User: The target is the bacterial hydrogenase maturation factor HypA.

Target sequence: MHEMSITRSIVETVEKEMDRAELTRLDKVRIRVGELTAVEPDVLRFCFETTIKGTRLEGAALDIEEVPLTGRCKDCGNSFRITAFESLCPKCKCTRIERTGGTELDIQSIEAY

Starting antibody Fv, numbered sequentially along each chain: VH: EVQLVESGGGLIQPGGSLRLSCAASGFTLSDYDMSWVRQAPGKGLEWVSVIAGEIAKVYADSVKGRFTISRDNSKNTLYLQMSSLRAEDTAVYYCARGIDGALDYWGQGTMVTVSS VL: DIQMTQSPFTLSASVGDRVTITCRASQSIGNKFNWYQQKPGKAPKLLIYAASKLESGVPSRFSGSESGTDFTLTISSLQPEDFATYYCQQSYKRRTTFGQGTKVEIK

Here is the predicted structure of the unmutated complex.
Amino acid sequence: MHEMSITRSIVETVEKEMDRAELTRLDKVRIRVGELTAVEPDVLRFCFETTIKGTRLEGAALDIEEVPLTGRCKDCGNSFRITAFESLCPKCKCTRIERTGGTELDIQSIEAY
Amino acid sequence: EVQLVESGGGLIQPGGSLRLSCAASGFTLSDYDMSWVRQAPGKGLEWVSVIAGEIAKVYADSVKGRFTISRDNSKNTLYLQMSSLRAEDTAVYYCARGIDGALDYWGQGTMVTVSS
Amino acid sequence: DIQMTQSPFTLSASVGDRVTITCRASQSIGNKFNWYQQKPGKAPKLLIYAASKLESGVPSRFSGSESGTDFTLTISSLQPEDFATYYCQQSYKRRTTFGQGTKVEIK
């Protein structure tokens, strides 16, 4: 599953960063998940909990920040949330929209000790 | 020349929130472990938090769940977001740069007073 | 957490005296141990890192040593600018801890 593949990548990165920082116990992983990624947060949490069971990461929380799909109009500079797959700036009706958020899939931080 | 400048301290009521900033110059903040250390009036040094490597955050038990360390690499600035403040959080807050845990450069500190 | 027990809390001395401050770790920490000096109204200043190495610009009258879990800061001949509070620190764990401080006062 895509969520399981993402989970394995998260765990590998977290363990690498814990080793680099000489930390031994993980409290929390905080990730950002953009609206466009189509990642199911509940499925990702399940995959994470299953994967860390029996490891040194067991008991750690996965904190998921869902990042909305946003854009900025190149003509008038208006910033807005893109909903219902709109292709127009709601202020000036321009079609020139720069996507500014919603594709995130990254580890923002870990809390460990 | 390495410089660390804290700001954002002040007087706040218990239960309030405050964000401290530490602007770094003369070095790239992300290349070092960065710490907050506090000192209550007339008392000793108490380590508060460190951000280590790219993403690892460690907190003292006394602040865990209430304080959040972060940084903005584009501004070369370290932050401490404090919430649910208590009288015992009253202190001068220093930011400090770390090499193997030794804190080789310190800011001048910013005072946080938590009082009703 | 690793406790750092610093002694004495206060020390009265005269210019020219040999001053010794001790700090004991509650467990083995290797050489992950540092000393700081703090003058009133100022930020702390790193004096010694890795138990015995002088930070750049620190006068040679300062020295550090270790024996097991006991660490010692020595000032061979106290100068007027050395009246300050001194802190030890373990940096063995990311959850670092400081000693309670030793205030060196003029006699």

Advisor: All structures and binding effects here come from computation, not measurement.

User: What happens with serine in place of VH Ile55 and tryptophan in place of VL Arg94?

Advisor: Predicted binding is much weaker. Ile55, in CDR-H2, rests against HypA's Glu17, Ile107, Ser109 and Ile110, and pairs its backbone with Ile110. Arg94, in CDR-L3, touches HypA's Ala21 and Leu23 and hydrogen-bonds to the Ala21 backbone. The variant cannot be placed reliably, and either swap could be responsible. The starting design remains the template, the best so far, on which each step builds.

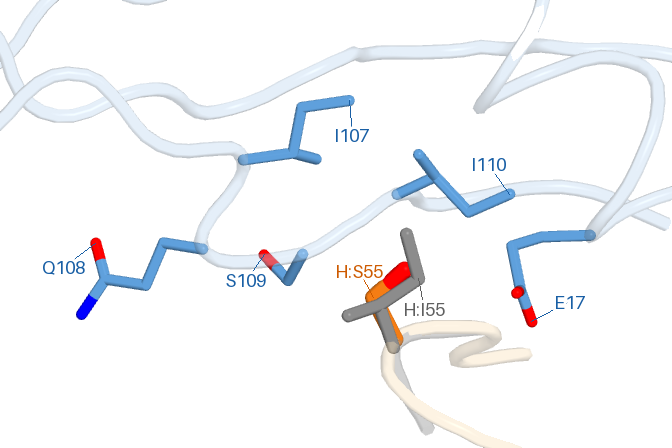
VH Ser55 overlaid on the earlier pose near HypA's Glu17 and Ile110, with the old side chain gray, the new one orange and target residues blue. Each close-up shows one of several predicted models, with close polar atoms joined by dashes; a bond that most other predictions lack is treated as absent in the text.

User: And tryptophan in place of VH Ala52?

Advisor: It ranks far lower. This CDR-H2 alanine only grazes HypA's Ala21. A bulky indole may not fit there, though the variant's position is too uncertain to confirm that.

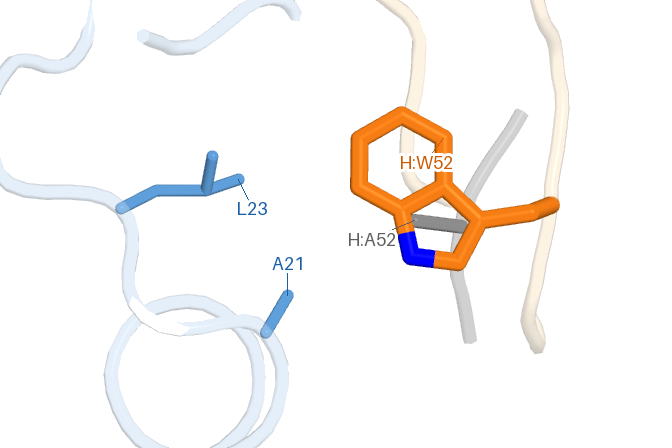
Tryptophan in place of VH Ala52, with HypA's Ala21 and Leu23.

User: What about leucine in place of VH Val58?

Advisor: The swap is predicted to be strongly deleterious. Val58, in CDR-H2, nestles against HypA's Leu23 and Tyr113. Leucine is also hydrophobic, but it is longer and branches farther out, so shape may matter here. Its own contacts are unresolved.

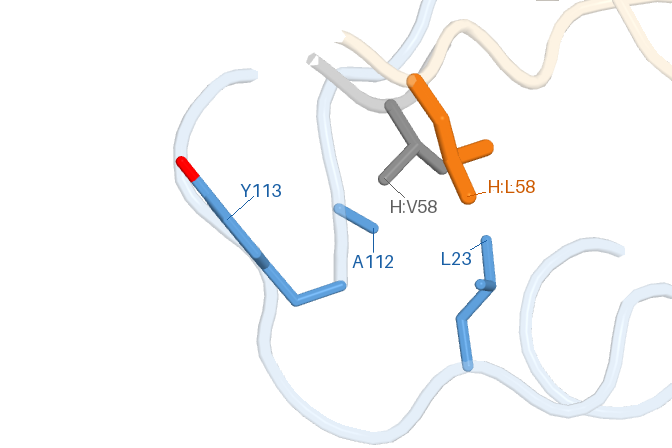
Leucine in place of VH Val58, with HypA's Leu23, Ala112 and Tyr113.

User: How does aspartate in place of VH Ala56 fare?

Advisor: It ranks far worse. The CDR-H2 alanine lies against HypA's Ile110. No dependable binding mode emerges for aspartate, but pushing a carboxylate against a nonpolar side chain would plausibly cost it water without offering a partner.

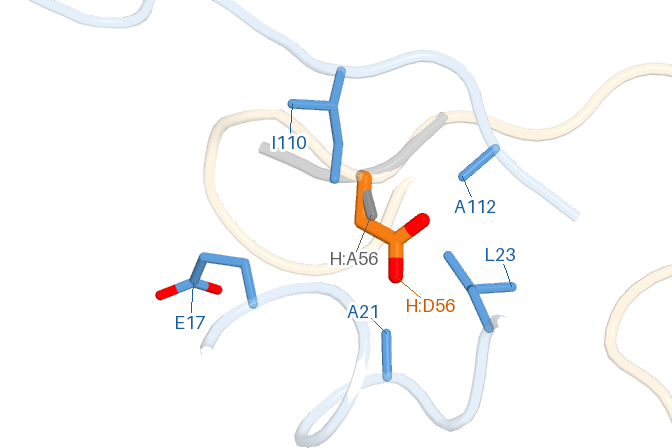
VH Asp56 overlaid on the earlier pose, with HypA's Glu17, Leu23 and Ile110.

User: What does phenylalanine in place of VL Arg94 do?

Advisor: Predicted binding becomes much weaker. Phenylalanine's ring cannot donate a hydrogen bond like the one arginine makes to HypA's Ala21 backbone. That is a possible cause, although the new complex is poorly defined.

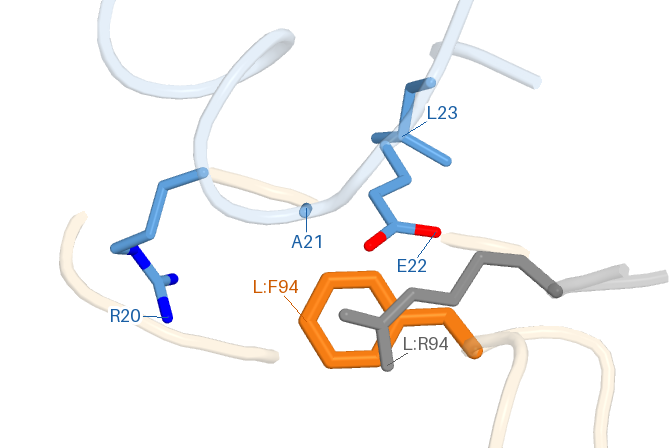
Phenylalanine in place of VL Arg94, with HypA's Ala21 and Leu23.

User: And leucine in place of VL Arg94?

Advisor: This ranks lower than the template, though the drop is smaller than with phenylalanine. Again there is no trustworthy placement. Leucine might suit HypA's Leu23, but its side chain also lacks a donor for the Ala21 backbone.

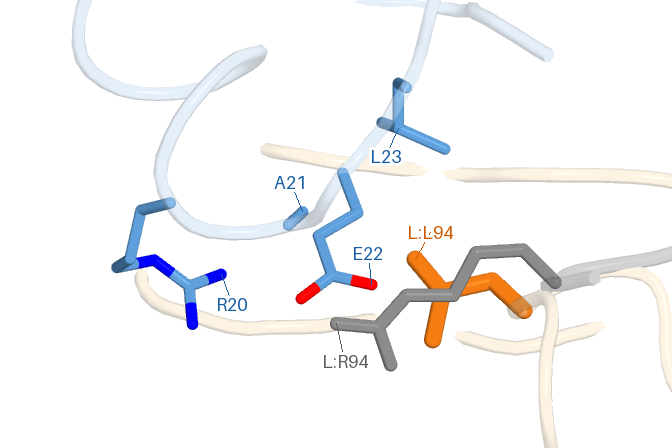
Leucine in place of VL Arg94, with HypA's Ala21 and Leu23.

User: Suppose VL has phenylalanine in place of Arg94 and lysine in place of Arg95?

Advisor: The pair is predicted to be strongly deleterious. Arg95, also in CDR-L3, leans on HypA's Tyr113. Lysine keeps its charge but not its flat guanidinium group, and the new contacts are uncertain. Phenylalanine alone already ranks far worse, so this step says little about lysine.

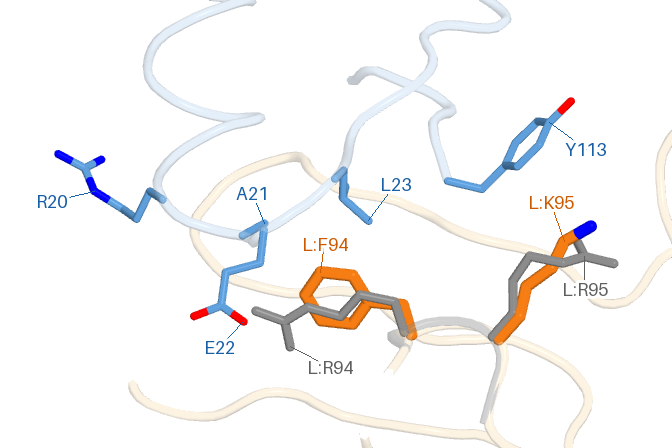
VL Phe94 and Lys95 overlaid on the earlier pose, with HypA's Ala21, Leu23 and Tyr113.

User: What about proline in place of VH Glu54?

Advisor: Predicted binding is much stronger. The CDR-H2 glutamate sits near HypA's Glu17, negative against negative, whereas proline packs against that residue. Relief of repulsion is a likely reason, and proline may also steady the loop. Elsewhere, VH framework Lys64 gains contact with HypA's Tyr113, while nearing its similarly charged Arg25. Pro54 joins the template.

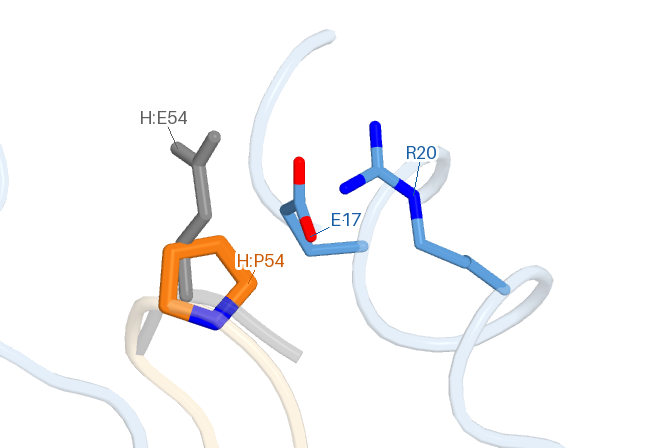
Proline in place of VH Glu54, with HypA's Glu17 and Arg20.

User: How about valine in place of VH Lys57 with glutamine in place of VL Arg94?

Advisor: Together they rank higher. In CDR-H2, valine removes a positive charge near HypA's Arg30 and adds packing against Glu111, keeping the Ser109 contact and the backbone hydrogen bonds to Ile110 and Ala112. Glutamine preserves arginine's bond to HypA's Ala21 backbone and its contact with Leu23, suggesting that position can do without a charge. Neither swap is isolated, and both enter the template.

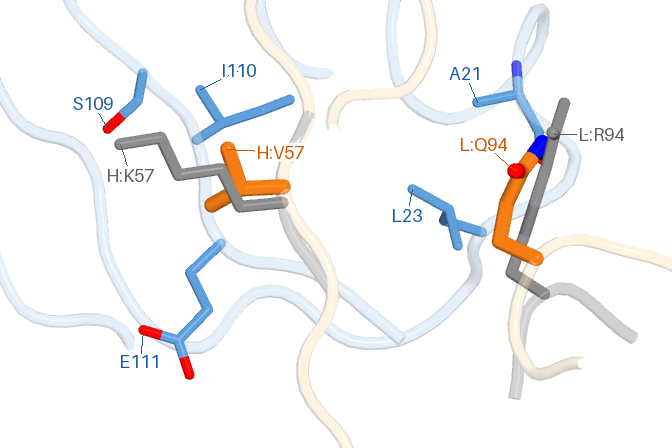
The swaps to VH Val57 and VL Gln94, with HypA's Ala21, Leu23, Ser109 and Glu111.

User: What follows from aspartate in place of VH Pro54 and alanine in place of VH Val57?

Advisor: The design ranks far worse. Aspartate forms a salt bridge with HypA's Arg20 and a backbone hydrogen bond to Glu17, but puts negative charge beside Glu17 again. Alanine keeps the backbone pairing yet loses the packing on HypA's Ser109 and Glu111, and VH Val58 loses contact with HypA's Tyr113. These costs apparently outweigh the new bonds.

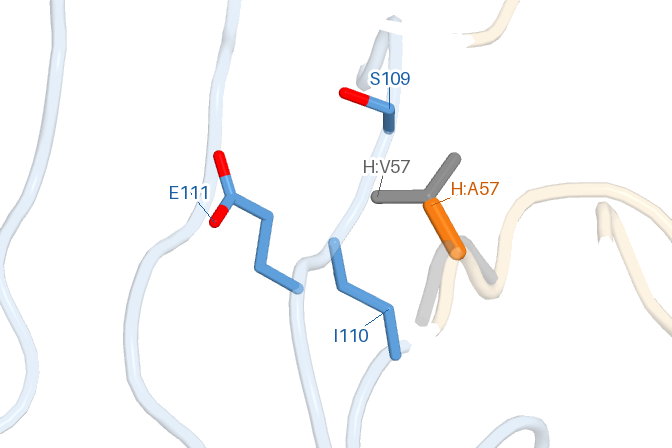
Alanine in place of VH Val57, with HypA's Ser109, Ile110 and Glu111.

User: And aspartate in place of VH Gly53 with valine in place of VH Pro54?

Advisor: Predicted binding is far weaker. Where the CDR-H2 glycine only brushes HypA's Arg20, aspartate packs against it and forms a salt bridge, but also lies near HypA's Glu17. Valine hardly reaches Glu17, unlike proline. Repulsion, lost packing or an altered loop shape could each contribute.

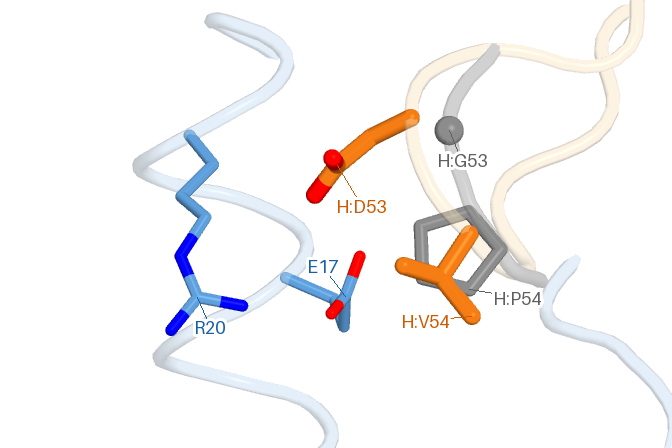
The swaps to VH Asp53 and Val54, with HypA's Glu17 and Arg20.

User: In VL, what about threonine in place of Lys93 and tyrosine in place of Gln94?

Advisor: This CDR-L3 pair ranks lower. Threonine gives up lysine's contact with HypA's Glu22. Tyrosine lies against HypA's Ala21 and Leu23 but lacks glutamine's hydrogen bond to the Ala21 backbone. That fits the earlier pattern at VL 94, though the two effects cannot be separated.

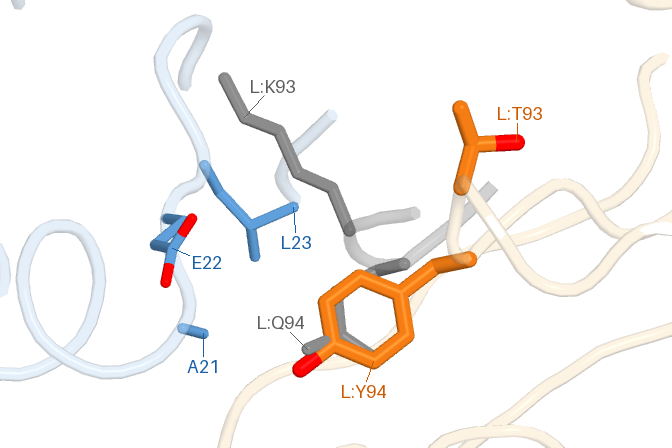
The swaps to VL Thr93 and Tyr94, with HypA's Ala21, Glu22 and Leu23.

User: What comes of tryptophan in place of VH Ile55 and arginine in place of VL Lys93?

Advisor: The step is predicted to be deleterious. Tryptophan keeps isoleucine's contacts and also reaches HypA's Thr13 and Gln108. However, VH Val57 loses HypA's Ser109, and arginine fails to hold lysine's contact with HypA's Glu22. The broader reach may not repay those losses, and either swap could be at fault.

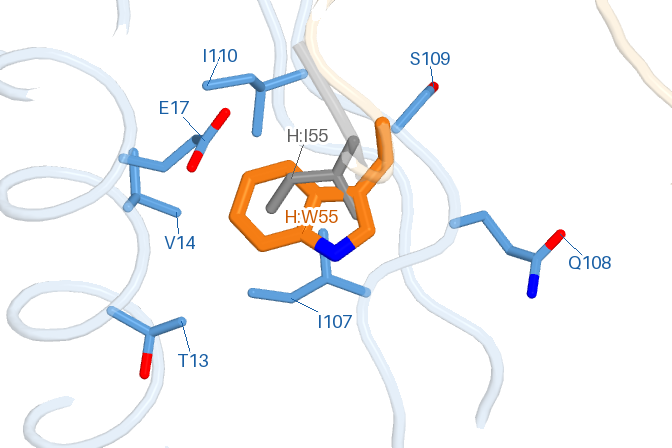
Tryptophan in place of VH Ile55, with HypA's Thr13, Glu17, Gln108 and Ile110.

User: How does threonine in place of VH Tyr59 do?

Advisor: It ranks much lower. The CDR-H2 tyrosine rests on HypA's Glu111, while threonine makes no lasting target contact. VH Val57 also slips off HypA's Ser109, so the large ring may both provide contact and support the neighboring stretch.

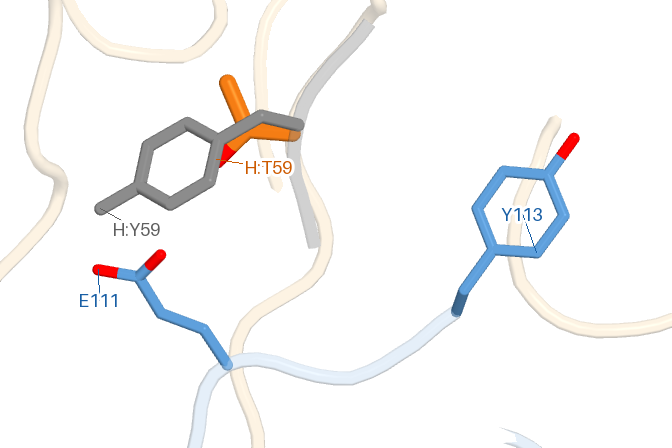
Threonine in place of VH Tyr59, with HypA's Glu111 and Tyr113.

User: And valine in place of VH Ile99?

Advisor: That is predicted to be about neutral. Neither residue at this CDR-H3 position touches HypA consistently, which probably explains the indifference. The template keeps isoleucine.

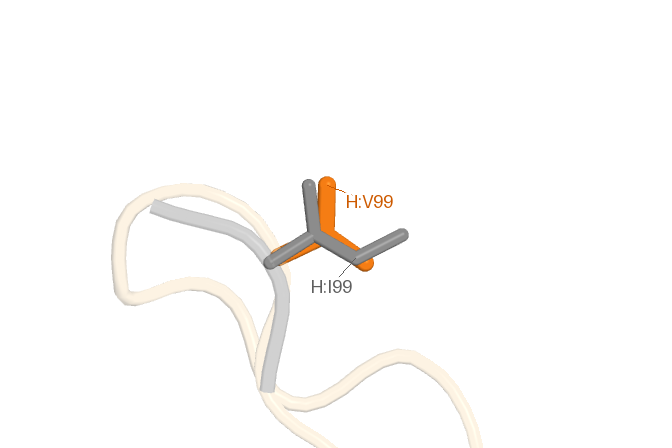
Valine in place of VH Ile99, with no HypA residue close enough to draw.

User: What about glycine in place of VH Val57 and lysine in place of VH Tyr59?

Advisor: Predicted binding is much weaker. The swaps remove side chains that cover HypA's Ser109 and Glu111, and glycine may loosen a backbone that pairs with the target. This remains inference, since the variant has no reliable bound arrangement.

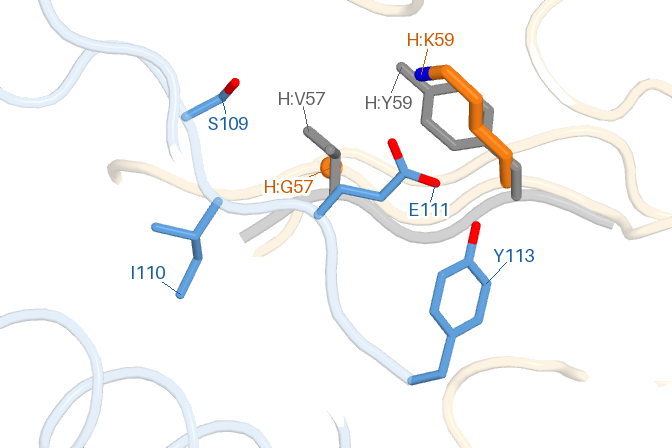
VH Gly57 and Lys59 overlaid on the earlier pose, with HypA's Ser109, Glu111 and Tyr113.

User: And histidine in place of VH Ile55 with glutamine in place of VL Glu55?

Advisor: The pair is predicted to be beneficial. Histidine retains isoleucine's packing and backbone pairing, while adding hydrogen bonds to HypA's Glu17, through both side chain and backbone, and to the Ile107 backbone. VH Ala56 trades its packing on HypA's Ile110 for a backbone hydrogen bond to Glu17. VL 55, in CDR-L2, has no persistent target contact before or after. The new bonds offer a plausible explanation, but neither swap is tested alone. Both enter the template.

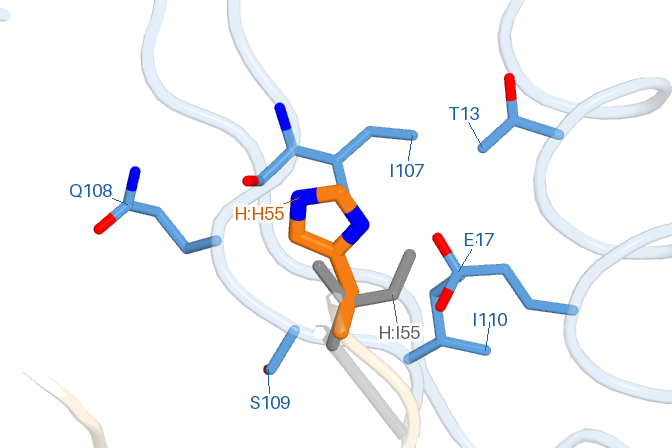
Histidine in place of VH Ile55, with HypA's Glu17, Ile107, Ser109 and Ile110.

User: Which design ranks best overall?

Advisor: The one carrying VH Pro54, His55 and Val57 with VL Gln55 and Gln94. It ranks far better than the start, and its interface is predicted with confidence.

Final sequence: VH: EVQLVESGGGLIQPGGSLRLSCAASGFTLSDYDMSWVRQAPGKGLEWVSVIAGPHAVVYADSVKGRFTISRDNSKNTLYLQMSSLRAEDTAVYYCARGIDGALDYWGQGTMVTVSS VL: DIQMTQSPFTLSASVGDRVTITCRASQSIGNKFNWYQQKPGKAPKLLIYAASKLQSGVPSRFSGSESGTDFTLTISSLQPEDFATYYCQQSYKQRTTFGQGTKVEIK

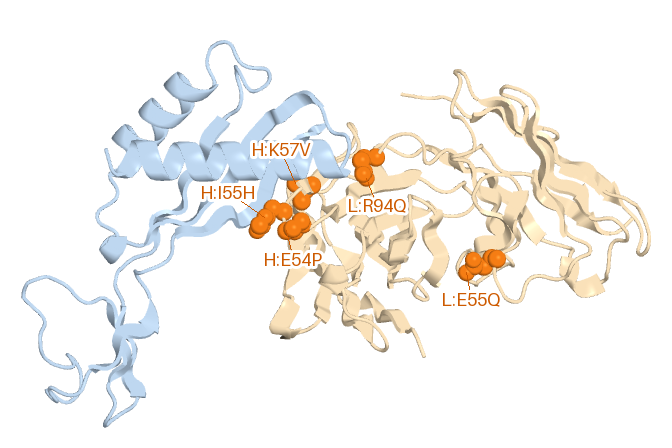
The final complex, with HypA pale blue, the Fv pale orange and side chains that differ from the start as orange spheres.

User: What does HypA want from a binder?

Advisor: The predictions favor an interface carried by CDR-H2, with the backbones of VH 55 and 57 hydrogen-bonded to HypA's strand at Ile110 and Ala112. Beside HypA's helical Glu17, they favor uncharged proline at VH 54 and, judging from a paired swap, a residue at VH 55 that both packs and hydrogen-bonds, such as histidine. They prefer small alanines at VH 52 and 56, compact valines at VH 57 and 58, and tyrosine at VH 59 against HypA's Glu111.

In CDR-L3, they favor a hydrogen-bond donor at VL 94, glutamine or arginine, that reaches HypA's Ala21 backbone while touching Leu23. The best design also keeps VL Arg95 against HypA's Tyr113 and a salt bridge from VH Lys64 to HypA's Asp27, though neither is tested alone.

The predictions disfavor acidic side chains near HypA's Glu17, even in variants that gain a salt bridge to Arg20. They also argue against extra bulk at VH 52 or 58, trimming the side chains at VH 57 or 59, and hydrophobic or aromatic residues at VL 94.